The target is a CoA-binding domain-containing protein from Methanomicrobia.

Target sequence: MTELEQEKFWNYDNFVVITDKTKPAMKLTIKELGNRNKNINVVDLSDKPDPDTLKNISDIPDGMENAVIGTTKYNPADFINTLQDKGVKRVWVHWRTSTPELDEASRKSEMEFITDKCPMMYMGSPFSIHGLHRSIAKLTGKY

Starting minibinder sequence: SDNMTPDEKMAKLDRLMAEAARLMKELAEVEEKGPSPENKKKAREIRKALIKVYIDILILVILN

Here is the predicted structure of the unmutated complex.
């Protein structure tokens, strides 16, 4: 998938973020999607889920076109069938979250996968390549 | 070294995000006062602090 297609992932409107609260990038991603007024559902698989989050993948409402997965304690391959059944079209698997089982499952799935990439580098946030460069240029007076 | 728990990493992220917000507000207030030599010096120091905070946030993201 090209860099432009990876950036386009963030231009859709309906997102589910699947987290176990071990990946700081997921918190930043949720915050940035909220700042952009996206429709977000969060599945919080941690031991103490935040209020107003979903507890299970099966609780995801229909119409979530894009999923973002960032976990340490869970194999994302275990989510694929449920995400597909809910109508998810595109799956972003965060840096160091993918597994060999996911790589195999992704080849058989009709969903499109972006793996081993940090959302913050592609969303145009302050922490993406372009956002960080702009922030540094602004702070040094080169903007 | 790298023995922080996930809860400690997330708490550190919260503190860094709050500090960035505080520094951005302070910077805006200094810049509203106009471009005196004192204000320019303060703004430069605030910008240096912001860069350090953004780098610390980036490190948390990259390492996890």
């Amino acid at each position: 998938m090209t860099e432009l297609e990876q950036e386009k992932f963030w231009n859709y409107d309906n997102f589910v973020v699947i987290t176990d609260k071990t990946k700081p990038a997921m918190k930043l991603t949720i915050k940035e999607l909220g700042n952009r007024n996206k429709n977000i559902n969060v599945v919080d698989l941690s031991d103490k889920p935040d209020p107003d989050t979903l507890k299970n993948i099966s609780d995801i409402p229909d119409g979530m076109e894009n999923a973002v997965i960032g976990t340490t304690k869970y194999n994302p391959a275990d989510f694929i069938n449920t995400l597909q059944d809910k109508g998810v079209k595109r799956v972003w698997v965060h840096w160091r979250t993918s597994t060999p089982e996911l790589d195999e499952a992704s080849r058989k799935s009709e969903m499109e996968f972006i793996t081993d990439k940090c959302p913050m580098m592609y969303m145009g946030s302050p922490f993406s390549i372009h956002g960080l460069h702009r922030s540094i240029a602004k702070l040094t007076g080169k903007y | 070294s790298d023995n922080m728990t996930p809860d400690e990493k997330m708490a550190k992220l919260d503190r860094l995000m709050a500090e960035a917000a505080r520094l951005m507000k302070e910077l805006a207030e200094v810049e509203e006062k106009g471009p005196s030599p004192e204000n320019k010096k303060k703004a430069r120091e605030i910008r240096k602090a912001l860069i350090k905070v953004y780098i610390d946030i980036l490190i948390l993201v990259i390492l996890n």

Every interface described here is a predicted structure, and every change in binding is a model's estimate rather than a measurement.

## Position 14

Changing binder aspartate 14 to tryptophan makes predicted affinity fall sharply. In the parent, the best design so far, Asp14 sits on the first helix and forms a salt bridge with target Lys27. A bulky, neutral indole cannot replace that charge pair, which may be why the variant has no reliably modelled binding mode.

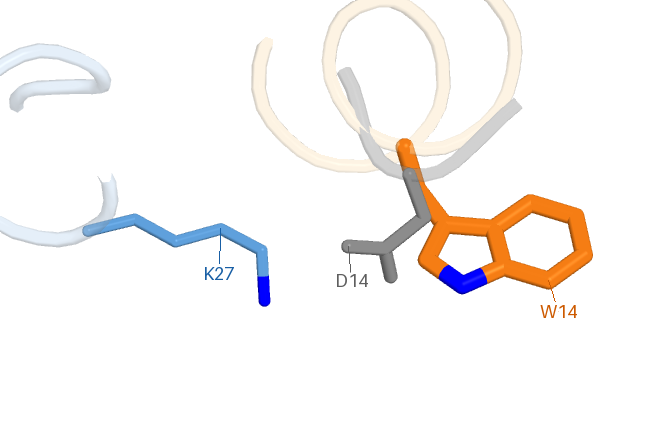
Aspartate 14 (gray) to tryptophan (orange), with target Lys27 (blue). The close-ups each come from a single predicted structure, whose polar contacts are dashed; some don't hold up in repeat predictions, and the text doesn't count them.

## Position 47

With arginine 47 to glutamate, on the binder's second helix, predicted binding is essentially unchanged. Arg47 rests against target Leu139. Glu47 keeps that contact, hydrogen-bonds to target Ser135 and pairs with target Lys138. Packing also shifts elsewhere, as binder Met24 replaces Tyr54 against target Phe127. The contacts do not explain why the new polar bonds bring no gain, and the parent is retained.

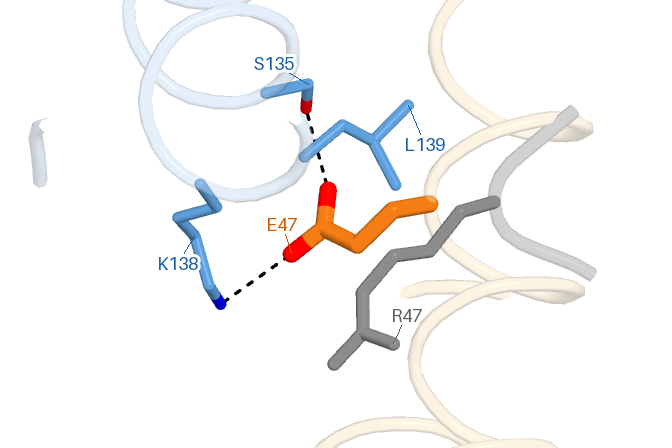
Arginine 47 to glutamate, with target Ser135, Lys138 and Leu139.

## Position 13

Leucine 13 to histidine is predicted to impair binding severely. From the first helix, Leu13 nestles against target Pro24, Lys27 and Leu28. The variant cannot be placed on the target with confidence, but a polar imidazole probably suits this largely hydrocarbon surface poorly.

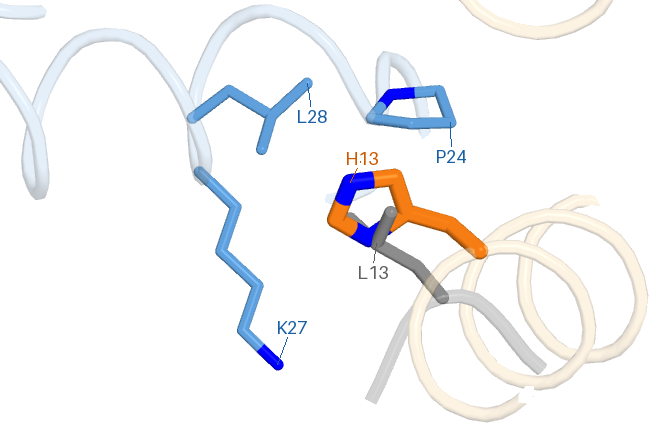
Leucine 13 to histidine, with target Pro24, Lys27 and Leu28.

## Position 10

The methionine 10 to phenylalanine variant underperforms in silico. Met10, a helical turn from binder Leu13, lies across target Pro24 and Lys27. Phenylalanine is also hydrophobic, yet it leaves the modelled complex uncertain. A flexible chain may follow this surface better than a rigid ring.

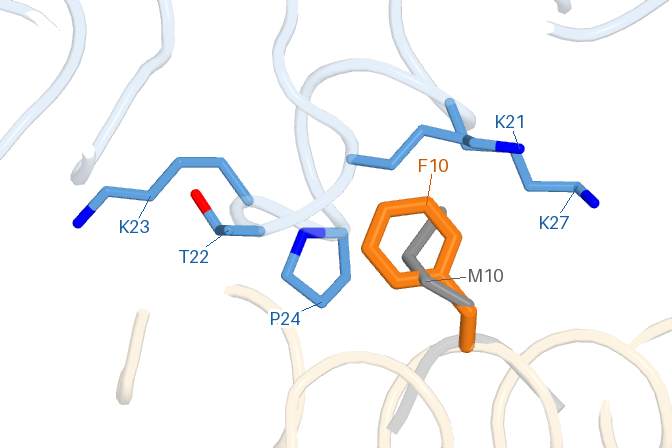
Methionine 10 to phenylalanine, with target Lys21 through Pro24 and Lys27.

## Position 13 revisited

Predicted binding is reduced by changing leucine 13 to proline. Proline lacks leucine's reach toward target Pro24, Lys27 and Leu28 and tends to distort helices, so either effect could contribute. No dependable structure emerges to show why the penalty is smaller than with histidine.

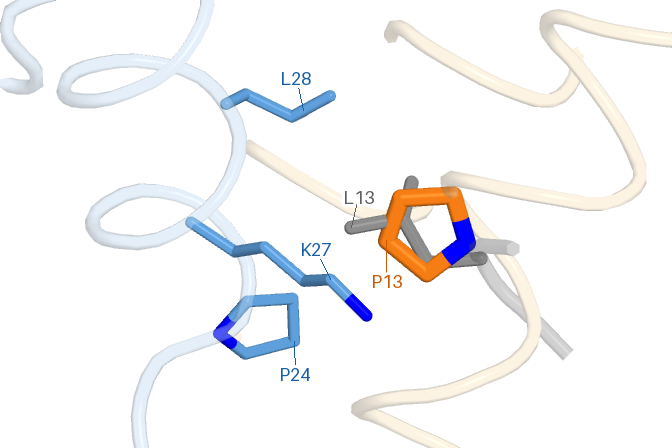
Leucine 13 to proline, with target Pro24, Lys27 and Leu28.

## Position 57

Isoleucine 57 to phenylalanine is predicted to be harmful. Ile57, on the second helix, leans on target Phe127. Two aromatic rings can pack well together, but here the model finds no convincing arrangement of the complex. The site may need the compact, branched shape of isoleucine.

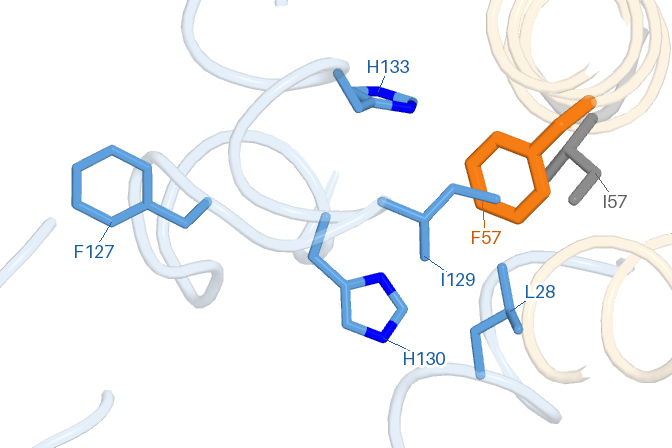
Isoleucine 57 to phenylalanine, with target residues including Leu28, Phe127 and Ile129.

## Position 17

Changing methionine 17 to aspartate leaves predicted affinity about level. Met17, on the first helix, touches target Leu28 and Lys31. Asp17 exchanges that packing for a salt bridge with Lys31, while binder Met10 picks up target Lys23. The gains and losses appear to cancel, and the substitution is not kept.

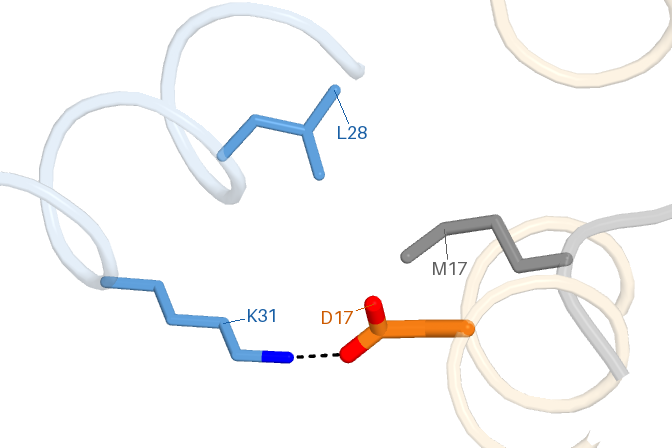
Methionine 17 to aspartate, with target Leu28 and Lys31.

## Position 27

Binder leucine 27 to glycine is predicted to be harmless, though of no benefit. Neither residue makes a lasting target contact from this spot on the first helix, which probably explains the tolerance. Binder Ile51 loses its contact with target Leu139 at no evident cost. The starting design remains the parent.

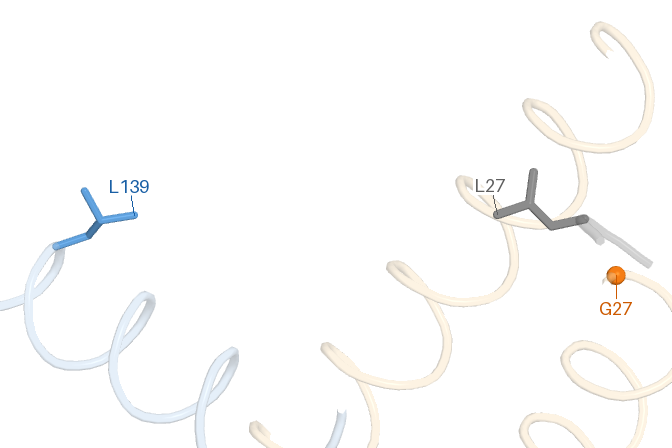
Binder leucine 27 to glycine, with target Leu139.

## Position 58

Predicted affinity rises with leucine 58 to tryptophan. Leu58, on the second helix, only grazes target Phe127 and Leu132. Trp58 engages both, reaches target Met121 and Ile129, and hydrogen-bonds to the Phe127 backbone. The indole seems to fill an underused hydrophobic site while supplying a donor that the leucine side chain lacks.

Nearby, binder Ile62 shifts its backbone hydrogen bond from target Trp95 to Arg96 and now rests against Trp95. This variant becomes the parent.

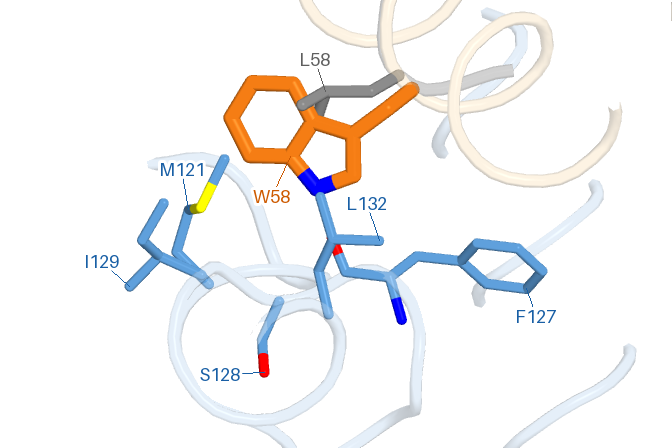
Leucine 58 to tryptophan, with target Met121, Phe127, Ser128, Ile129 and Leu132.

## Position 21

The alanine 21 to aspartate variant outperforms its parent in silico. Ala21, on the first helix, has no persistent partner, whereas Asp21 forms a salt bridge with target Lys31. Unlike aspartate at binder position 17, it pairs with this lysine without replacing an interface side chain, a plausible reason for the net gain. Although binder Trp58 loses touch with target Leu132, the substitution is carried forward.

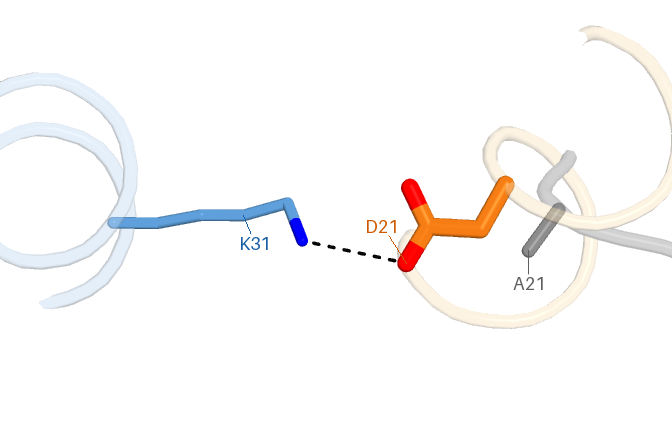
Binder alanine 21 to aspartate, with target Lys31.

## Position 54

Tyrosine 54 to glutamine is predicted to improve binding. In the parent, Tyr54 extends from the second helix onto target Pro126 and Phe127. Gln54 instead hydrogen-bonds to the target's Pro126 backbone and Ser135, and lies against its Leu132. A slender amide that both donates and accepts hydrogen bonds appears well matched to these polar groups.

The surrounding packing changes too, and may contribute. Binder Ala20, Met24 and Arg44 gain contacts with target Phe127, Pro126 and Leu139, respectively, while binder Leu13 and Val61 ease away from target Leu28 and Ala25. Gln54 joins Trp58 and Asp21 in the parent.

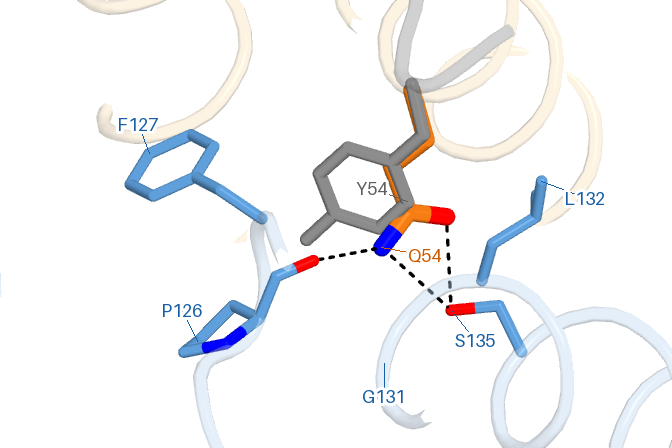
Tyrosine 54 to glutamine, with target Pro126, Phe127, Gly131, Leu132 and Ser135.

## Position 57 revisited

Predicted binding is greatly reduced by isoleucine 57 to histidine. In this parent, Ile57 contacts both Leu28 and Phe127 of the target, whereas the variant's placement is uncertain. Both rings tried here do poorly, suggesting a mismatch of shape, which histidine's polarity may compound between two nonpolar partners.

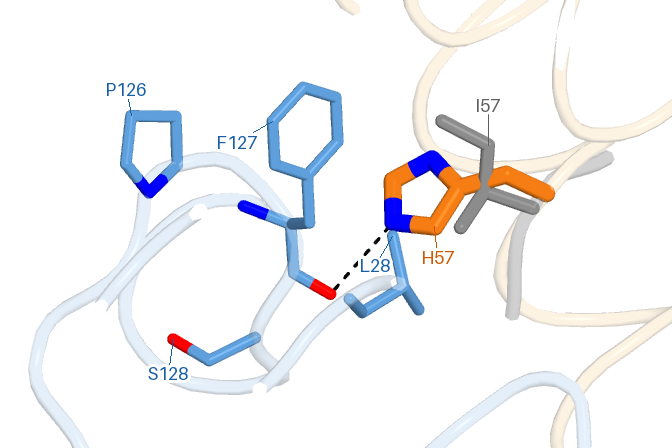
Isoleucine 57 to histidine, with target Leu28, Pro126, Phe127 and Ser128.

## Position 17 revisited

Methionine 17 to isoleucine is predicted to be neutral. Ile17 meets target Lys27, Leu28 and Lys31 just as Met17 now does, although binder Trp58 loses a hydrogen bond that the parent makes to the backbone of target Ser128. With the earlier aspartate result, this suggests a permissive position. Methionine stays.

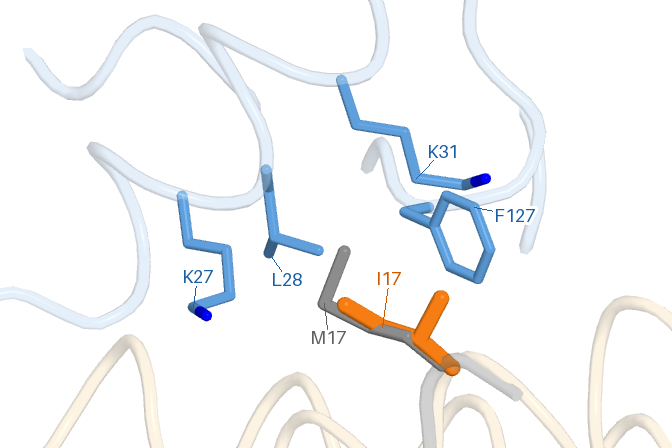
Methionine 17 to isoleucine, with target Lys27, Leu28, Lys31 and Phe127.

## Position 61

On changing valine 61 to leucine, predicted affinity falls. Val61, near the end of the second helix, only brushes the target. Leu61 presses against target Pro24, Ala25, Leu28 and Met120, and Leu28 trades its contact with binder Ile57 for one with binder Leu13. The larger side chain may disturb its neighbours' fit by more than its own packing is worth.

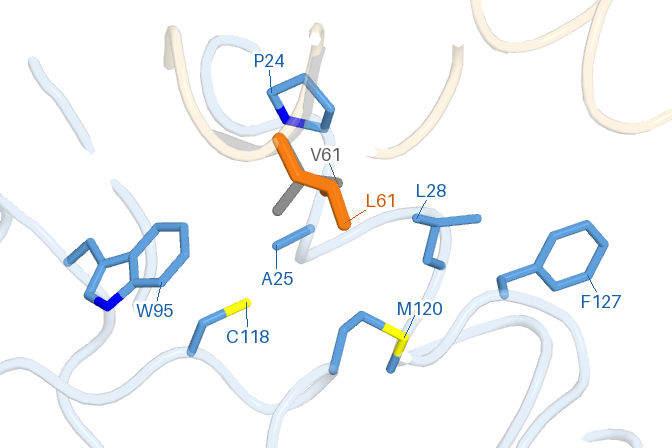
Valine 61 to leucine, with target residues including Pro24, Ala25, Leu28 and Met120.

## Position 21 revisited

Binder aspartate 21 to phenylalanine is predicted to impair binding. The ring lies against target Lys31 and Phe127, but the salt bridge to Lys31 is gone. Aspartate has now outperformed both a small and a large nonpolar residue in silico, which points to charge as the useful property.

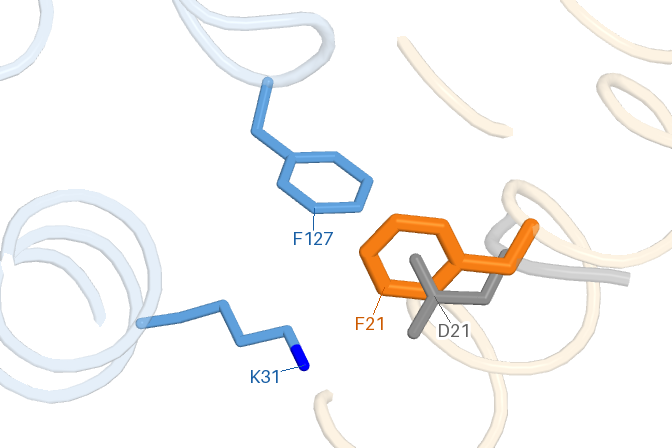
Binder aspartate 21 to phenylalanine, with target Lys31 and Phe127.

## Position 55

Predicted binding is about the same after changing isoleucine 55 to methionine. Either side chain reaches from the second helix to target Leu132, apparently providing equivalent hydrophobic cover. The parent is retained.

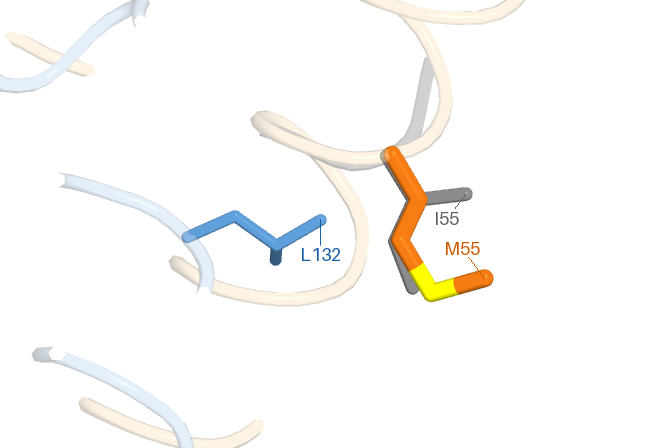
Isoleucine 55 to methionine, with target Leu132.

## The resulting design

The best design combines leucine 58 to tryptophan, alanine 21 to aspartate and tyrosine 54 to glutamine. It far outperforms the starting design in silico, and its interface is modelled with confidence.

Final sequence: SDNMTPDEKMAKLDRLMAEADRLMKELAEVEEKGPSPENKKKAREIRKALIKVQIDIWILVILN

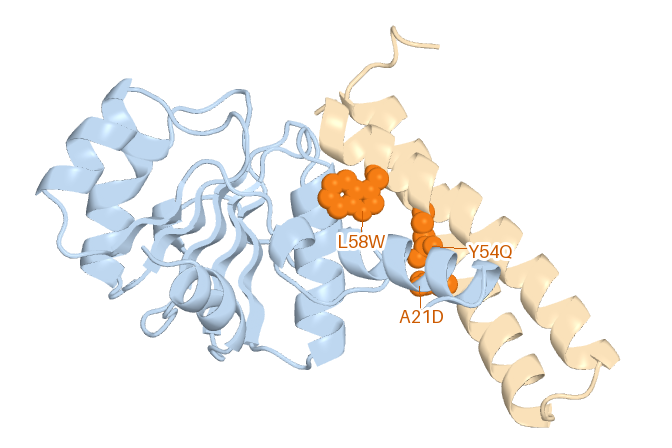
The final complex, with the target pale blue, the binder pale orange and the substituted side chains as orange spheres.

On the binder's first helix, the predictions favor acidic residues at positions 14 and 21, facing target Lys27 and Lys31, and nonaromatic hydrophobic residues, Met10 and Leu13, against target Pro24. On the second, they favor a compact branched side chain at 57 against target Leu28 and Phe127, tryptophan at 58 to combine packing with hydrogen bonds to the target backbone, and glutamine at 54 to bridge target Pro126 and Ser135. Binder positions 17, 27, 47 and 55 tolerate the substitutions tried.

The predictions disfavor replacing either aspartate with an aromatic residue, placing rings at 10 or 57, putting histidine or proline at 13, and enlarging Val61 to leucine, even though that last change adds contacts.